# Side-chain swaps in a nanobody against a MORN repeat protein

The target is a MORN repeat protein from Pseudonocardiaceae, or possibly one domain of it.

Target sequence: MRVSSDETTMDSTSRVLHHGRPFTGELVDTDEEGSTVAITTYAYGIEHGPQQEWYANGAKQLKGQCERGAAVGEWRRWHPNGQLAEYNLFNKYGELLRLQRWDDAGTLLEDRGSGVTRSL

Starting nanobody: QVQLVESGGGLVQAGGSLRLSCAASGFNISSHNMAWFRRAPGKEREFVAYIYAMTRRTEYTDSVKGRFTISRDHAKNTVSLQMNSLRPEDTAVYYCAKYEYDDDEIKFYWGQGTRVTVSA

A model of the two together, with the target as the first chain:
């Protein structure tokens, strides 16, 4: 089920509701011109599944996934010009295993956790 | 151990600004939804601002929209609350909160709080 963010509310514990019930499906955010800027996947009102965001011009901005409200696995963020800006790797508990960041020219600025699945 | 330490509170005149900071340890702030709550004298703790995990989406209670901005700094593992155009009604102890999902429940980890007093 896919719904607009305008059709949802949030309870006092930050659970997303649709028609007063915890939402399961895809929540679509649009800008004032009707362009999709985010699609957020929920299960029972909590982020679970794919997460994607776009710049207003349609270029990809963010992609990853959640499990039970925590970011897991690979997450990528891009600069407006399409260059990869940030890479994060999380384990299934949301612990950060790797972080890499680049400027908009592709120069590596930061690389932490390289070659190590370190317990944090 | 999960630990949250708030700072930046103080006494400010109405119309003024303060920036609260929350230093997190024991988890990666980017992989979890984070929030600010407040407790005014004689009242229950209430929601103020919320920032979703890896996305930059935010939510605010109506009374602070346009005046407060929640943000986070992945490199410093901190979440902040910029409070502008402060009013005496904003006087409260402000708490940083991390929440996590455990089965069907949302649980909160709280900091000790930082006091904000807004004088007329």
């Amino acid at each position: 089920m896919r719904v607009s963010s305008d059709e949802t509310t949030m309870d006092s514990t930050s659970r997303v509701l649709h028609h007063g019930r915890p939402f399961t499906g895809e929540l679509v955010d649009t800008d004032e011109e009707g362009s999709t800027v985010a699609i957020t996947t929920y299960a029972y009102g909590i982020e679970h599944g794919p997460q994607q965001e776009w710049y207003a011009n349609g270029a990809k901005q963010l992609k990853g996934q959640c499990e039970r409200g925590a970011a897991v696995g690979e997450w990528r963020r891009w600069h407006p010009n399409g260059q990869l800006a940030e890479y994060n790797l999380f384990n299934k508990y949301g612990e950060l295993l790797r972080l890499q960041r680049w400027d908009d020219a592709g120069t590596l600025l930061e690389d932490r956790g390289s070659g190590v699945t370190r317990s944090l | 151990q999960v630990q949250l330490v708030e700072s930046g509170g103080g006494l400010v005149q109405a119309g003024g600004s303060l920036r609260l900071s929350c230093a997190a340890s024991g988890f990666n702030i980017s992989s979890h939804n984070m929030a600010w709550f407040r407790r005014a004298p004689g009242k229950e703790r209430e929601f103020v601002a919320y920032i979703y995990a890896m996305t930059r989406r935010t939510e605010y209670t109506d009374s602070v929209k346009g005046r407060f901005t929640i943000s986070r700094d992945h490199a410093k593992n901190t979440v902040s609350l910029q409070m502008n155009s402060l009013r005496p009604e904003d006087t409260a102890v402000y708490y940083c909160a991390k929440y996590e999902y455990d089965d069907d429940e949302i649980k909160f980890y709280w900091g000790q709080g930082t006091r904000v007093t807004v004088s007329a």

Residues are numbered sequentially along each chain, not by an antibody scheme. Nothing here is measured: the complexes are predicted, and every effect on binding is judged by computation from those models.

The site lies across strands and loops of the target, and all three binding loops of the nanobody reach it. CDR1 meets target A71, F90, G94 and L96. CDR2 covers strand residues, including the target's nonpolar M10, L62 and W75 and charged E53 and R77. CDR3 rests on target T13, S14, R15 and I46, near the acidic target residue E47.

Each mutant is built from and compared with the reference, meaning the best design so far.

## H32→F

Binder H32, in CDR1, only grazes target A70, Y93 and G94. With phenylalanine here, the mutant ranks about level with the reference, so histidine stays. The new ring packs against target A70, but contact with one small side chain apparently adds little.

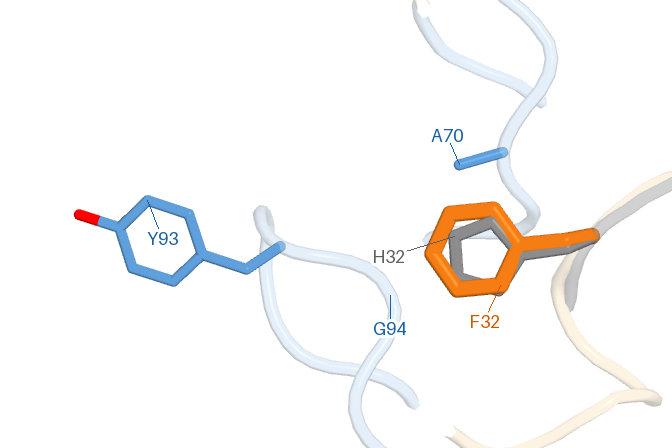
H32→F beside target A70, Y93 and G94, with the old side chain gray, the new one orange and target residues blue. In every panel, a dashed line is a polar contact in that particular model; only those that persist from model to model count as bonds in the text.

## S31→E and R57→S

Binder S31 hydrogen-bonds to the backbones of target A71 and G94 and lies against F90. In CDR2, R57 forms a salt bridge with target D29 and a hydrogen bond with T40. This mutant ranks lower and is dropped. It has no reliable placement on the target, so new contacts cannot be read. Crowding by glutamate or loss of the arginine's bonds could be responsible.

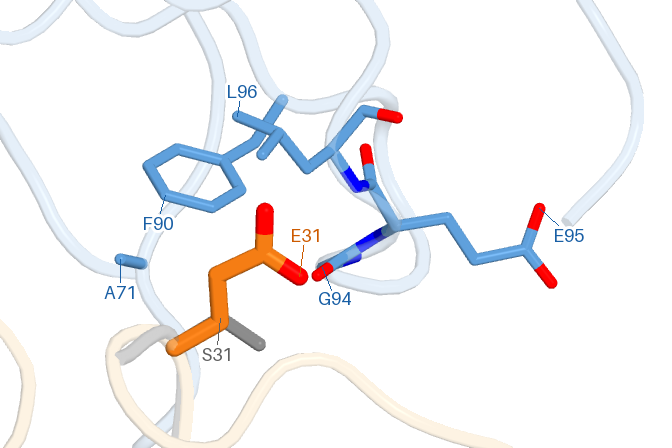
S31→E, overlaid on the reference pose, among target A71, F90, G94 and L96.

## N28→I and R57→L

Binder N28 rests on target L96, while R57 bonds to target D29 and T40. Making both hydrophobic lowers the rank, and neither swap is kept. The docking is again uncertain. Both this mutant and the previous one lack R57, which suggests the arginine matters, though neither isolates it.

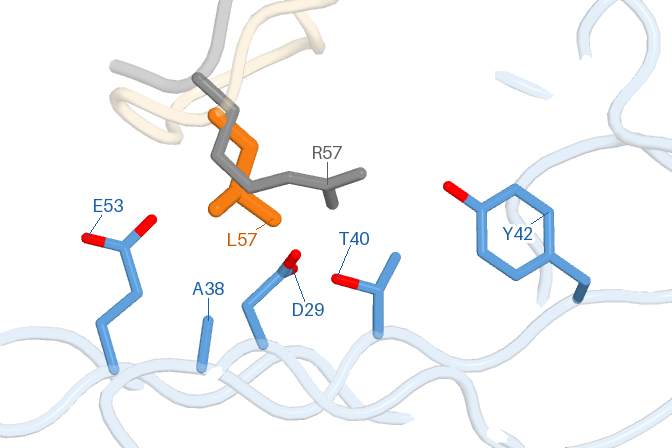
R57→L with target D29, T40, Y42 and E53.

## T55→E and I106→W

In CDR2, T55 touches target E53 and L62; in CDR3, I106 touches target T13 and R15. The pair ranks below the reference and is set aside. No dependable structure emerges. Glutamate may be repelled by target E53, or tryptophan may be too bulky for its spot.

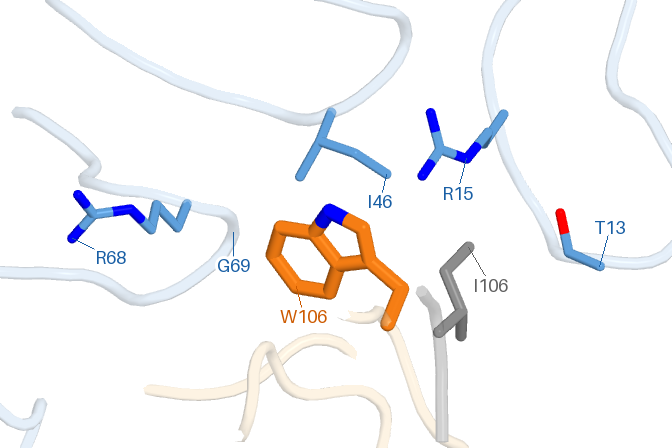
I106→W with target T13, R15 and I46.

## M54→A

Binder M54 lies against target W75 and F90, and its backbone hydrogen-bonds to target R77. Trimmed to alanine, the mutant ranks lower, so methionine remains. The model no longer settles on a convincing pose. A flexible, sulfur-containing side chain fits well against aromatic rings, and a lone methyl group probably cannot fill the same space.

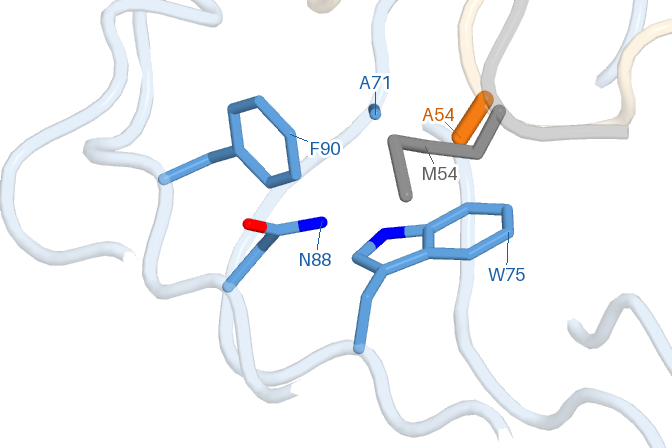
M54→A with target A71, W75, N88 and F90.

## S31→M

Binder S31 sits close to target F90 and G94, its backbone bonded to that of target A71. The methionine mutant ranks lower and is discarded. Its position on the target is unclear, but where two backbones approach this closely, a long side chain likely lacks room.

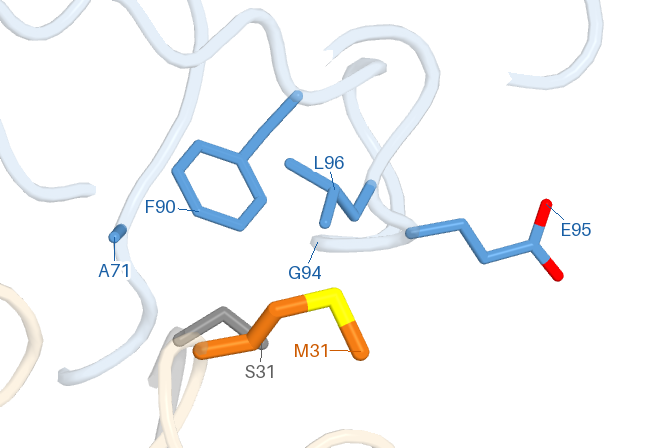
S31→M among target A71, F90, G94 and L96.

## T55→V

Binder T55 contacts target E53 and L62, and valine keeps its shape while trading a hydroxyl for a methyl. This mutant ranks higher and becomes the reference. V55 touches the same two residues, and binder Y52 gains packing against target Y42. A nonpolar group probably suits the neighboring leucine better, since burying a hydroxyl is costly unless it finds a hydrogen-bond partner.

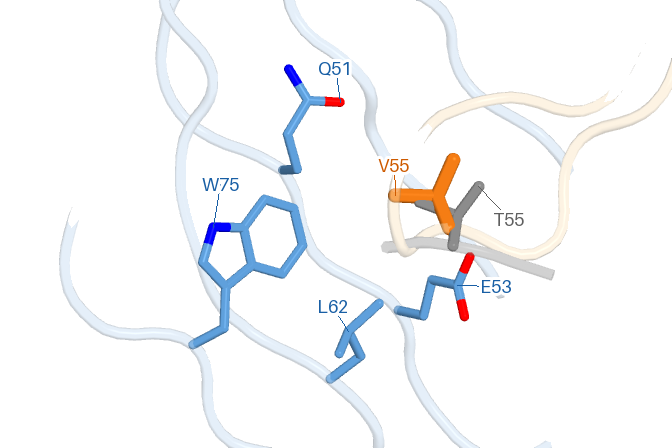
T55→V with target Q51, E53, L62 and W75.

## S31→A and R56→S

Binder S31 fits against target A71, F90 and G94, whereas R56 merely brushes target E53. Together the swaps rank far higher, and both are carried forward.

A31 gives up the hydrogen bond to target G94 but keeps the backbone bond to A71 and the packing against F90 and G94. Binder S56 bonds to target E53 through both backbone and side chain, while Y52 loses a hydrogen bond to target Y42. Removing R56 may also ease repulsion from target R77, its neighbor in the starting model. This mutant cannot tell us how much each swap contributes.

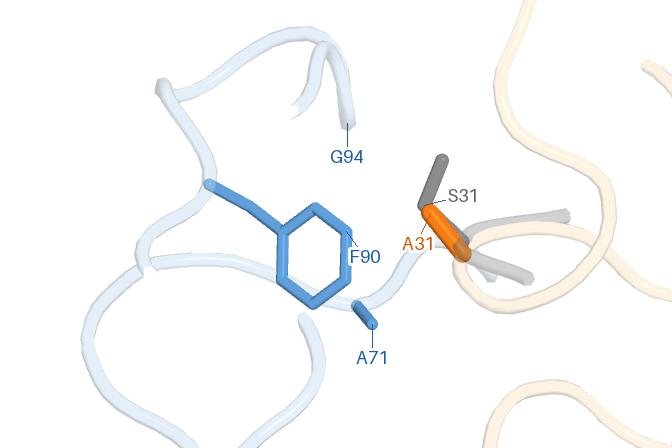
S31→A with target A71, F90 and G94.

## I106→Q

Binder I106 now nestles against target T13, R15 and I46. Glutamine puts the mutant lower in rank, and isoleucine is retained. Q106 still touches target T13 and I46 and adds a hydrogen bond to the T13 backbone, but loses R15. Other contacts appear too, including binder F108 against target S14. The gains seem not to repay the loss of nonpolar packing.

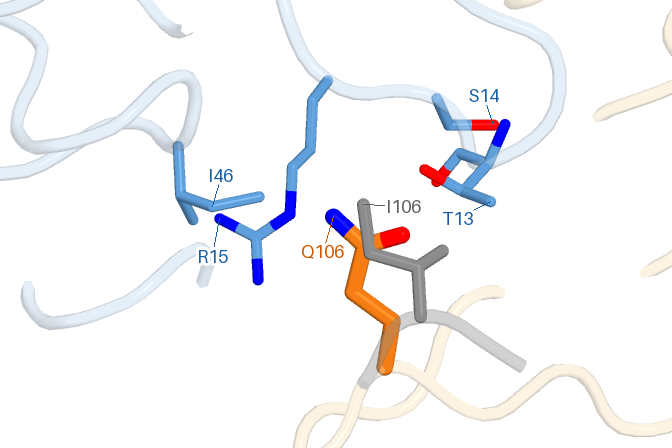
I106→Q with target T13, S14, R15 and I46.

## A31→T and M54→L

Binder A31 and M54 both touch target F90; the first also meets target A71 and G94, the second W75 and R77. The double mutant ranks lower, leaving the reference unchanged. L54 preserves methionine's contacts, but T31 keeps only target F90 and loses the backbone bond to A71. Branched threonine may push the loop away, although leucine could share the blame.

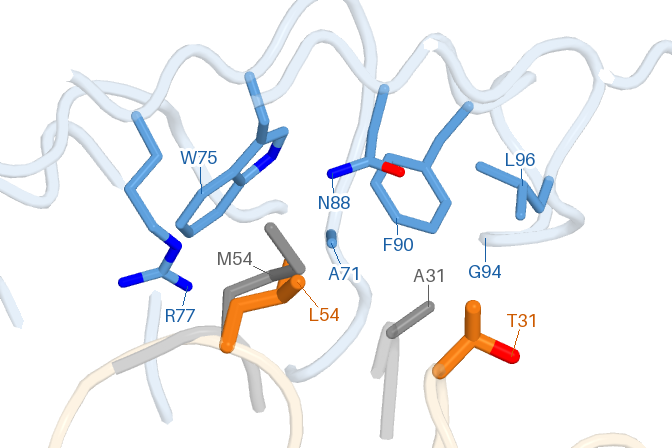
A31→T and M54→L with target A71, W75, R77, F90 and G94.

## N33→M

Binder N33, in CDR1, hydrogen-bonds to target E47. Swapping in methionine leaves the rank essentially unchanged, and N33 stays. M33 packs against target S14 instead, while the backbone of binder A53 picks up a bond to target E47. The exchange appears roughly even.

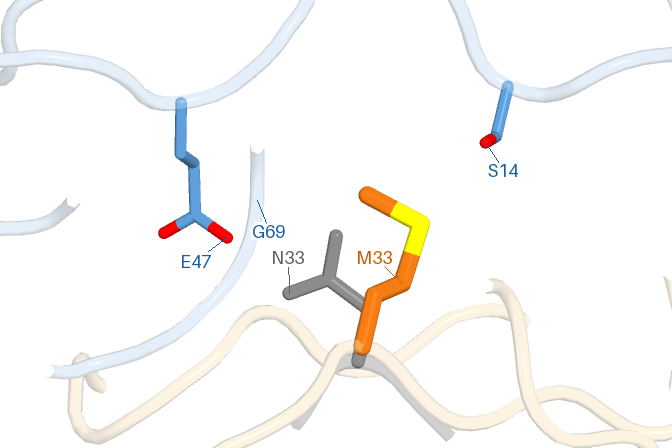
N33→M with target S14, E47 and G69.

## Y99→R

In the reference, CDR3 residue Y99 makes only glancing contact with target I46 and G69. The arginine mutant ranks higher and takes over as the reference. R99 forms a salt bridge with target E47 and a hydrogen bond with S14; elsewhere, binder framework residue H74 gains a bond to target N88. The likely benefit is that a long, positive side chain reaches an acidic group the tyrosine left unused.

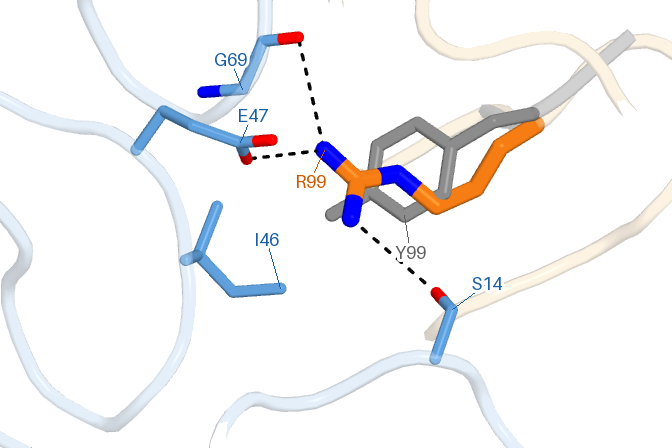
Y99→R with target S14, I46, E47 and G69.

## R99→Y and Y101→F

Binder R99 bonds to target S14 and E47, and Y101 leans on target I46 and R68. With both swapped, the design ranks lower and is not kept. F101 packs as tyrosine did, while Y99 only skims the surface and binder H74 loses target N88. Given the previous mutant, removing arginine is the probable cause; the value of the Y101 hydroxyl remains open.

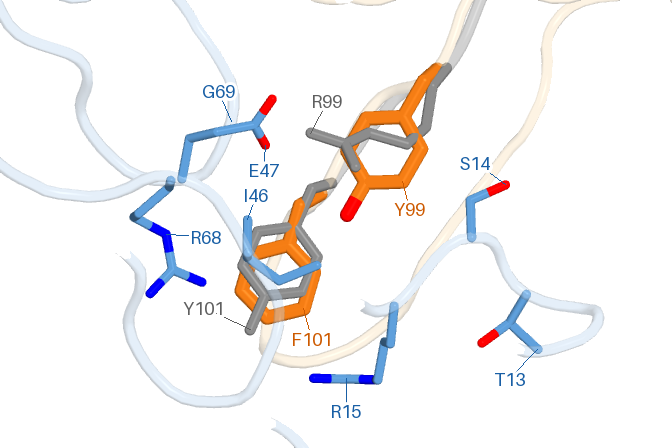
R99→Y and Y101→F with target S14, I46, E47 and R68.

## N28→S and M54→L

Binder N28 touches target L96, and M54 packs against target W75 and F90. The result is a lower rank, so both original residues stay. S28 finds no lasting contact, while L54 again keeps methionine's partners. Binder A31, though unchanged, loses its hold on target A71, F90 and G94. Both leucine mutants thus disturb position 31, possibly through their shared neighbor, target F90, but each also carries a CDR1 swap that could explain it.

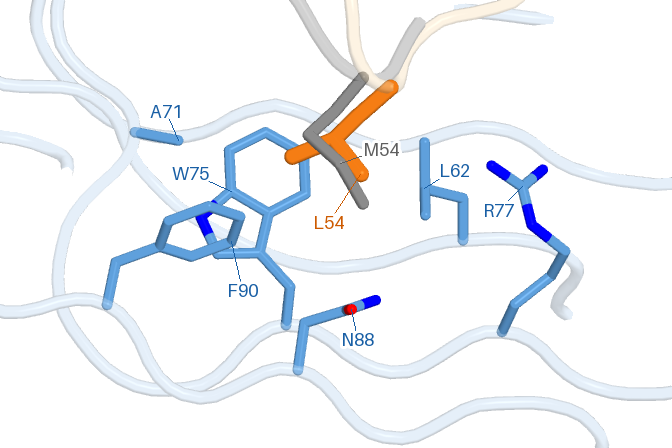
M54→L with target L62, A71, W75, R77 and F90.

## N33→Y and I106→V

Binder N33 bonds to target E47, and I106 spans target T13, R15 and I46. This mutant ranks about the same as the reference and does not replace it. Y33 lies against target S14, and V106 retains only T13. Binder R57 regains its salt bridge with target D29, while binder F47 leaves target M10. Either both swaps are tolerated or their effects offset one another.

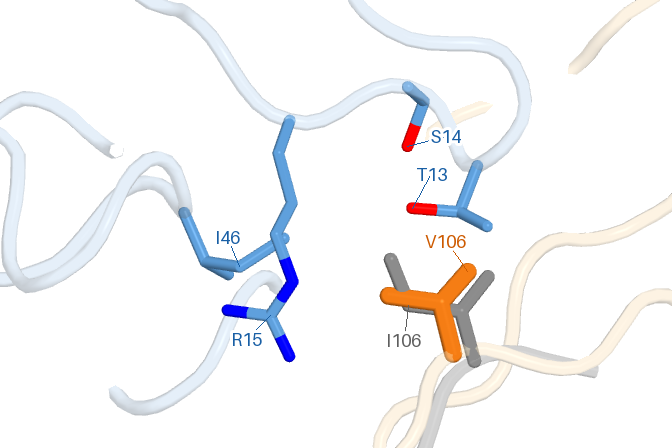
I106→V with target T13, S14, R15 and I46.

## R57→S

In the current reference, binder R57 has only faint contacts, including target V16, L27, Y42 and E53. Serine ranks lower, so arginine is kept. S57 hardly reaches the target, binder Y52 loses its packing against target E47, and binder H74 its bond to target N88. The direct contacts do not explain this result well; arginine may help position the rest of the interface.

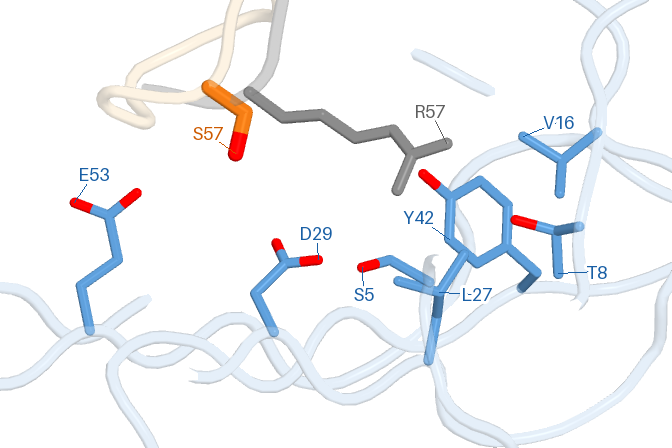
R57→S with target V16, L27, D29, Y42 and E53.

## R99→Q

Binder R99 pairs with target E47 and bonds to S14; glutamine is also polar, but shorter and neutral. The mutant falls below the reference and is dropped. Q99 only brushes target T13 and S14, and the bond from binder H74 to target N88 disappears. Polarity alone seems insufficient without arginine's charge and reach.

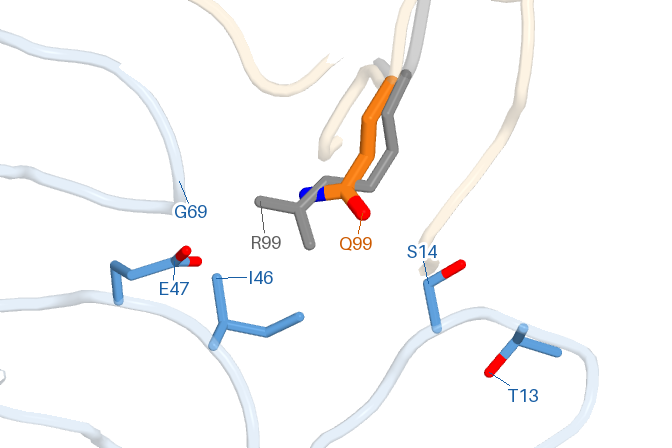
R99→Q with target T13, S14, I46 and E47.

## S56→R and I106→A

Binder S56 hydrogen-bonds to target E53, while I106 covers target T13, R15 and I46. This combination ranks lower, and the reference stands. R56 keeps the backbone bond to target E53 and adds a hydrogen bond to Q61, but sits near the target's positive R77. A106 scarcely reaches target T13.

Elsewhere, binder R57 regains target D29 and T40, but A31 loses target A71 and G94, and V55 loses target W75. Charge repulsion and lost packing are both plausible causes, and they cannot be separated here.

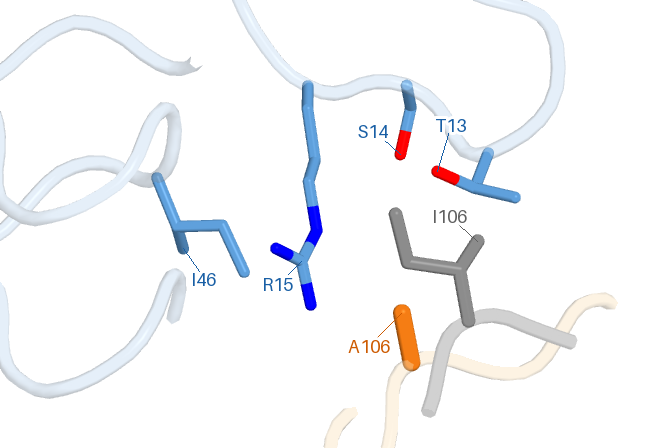
I106→A with target T13, S14, R15 and I46.

## The design with S31→A, T55→V, R56→S and Y99→R

The best design overall carries these four swaps. It ranks far higher than the starting nanobody, and its interface is predicted with confidence.

Final sequence: QVQLVESGGGLVQAGGSLRLSCAASGFNISAHNMAWFRRAPGKEREFVAYIYAMVSRTEYTDSVKGRFTISRDHAKNTVSLQMNSLRPEDTAVYYCAKREYDDDEIKFYWGQGTRVTVSA

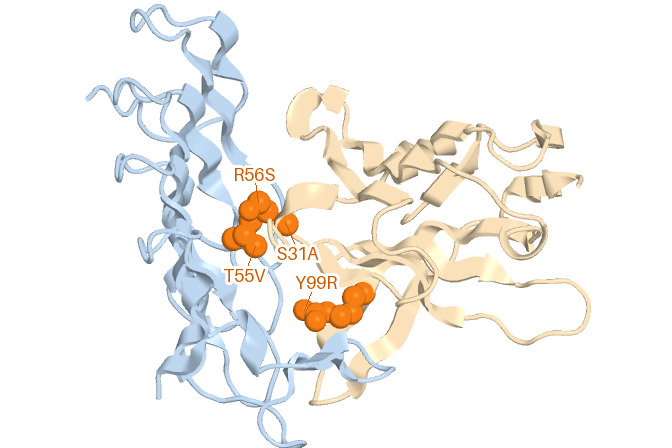
The whole final complex, with the target pale blue, the binder pale orange and the side chains that differ from the start as orange spheres.

## What this target wants from a binder

Around target F90, W75 and L62, the predictions favor closely fitted nonpolar side chains: methionine at binder position 54, valine at 55, and a small residue such as alanine at 31, which lets the backbone bond to target A71. At the target's acidic residues they favor well-placed polar partners, with serine at 56 facing E53 and arginine at 99 reaching E47. The case for A31 and S56 rests on swaps made together.

The models also favor keeping binder R57, even where its contacts look slight, and a branched hydrophobic residue at 106 against target T13. Binder N28 and Y101 supply further packing, though neither is tested alone. Positions 32 and 33 appear more permissive, accepting larger side chains without clear gain.

For predicted binding, avoid bulk at 31, shortening 54 or 57, glutamine at 106, and tyrosine or glutamine at 99. Paired swaps also argue, less firmly, against like charges: an acid at 55 beside target E53, or arginine at 56 beside target R77.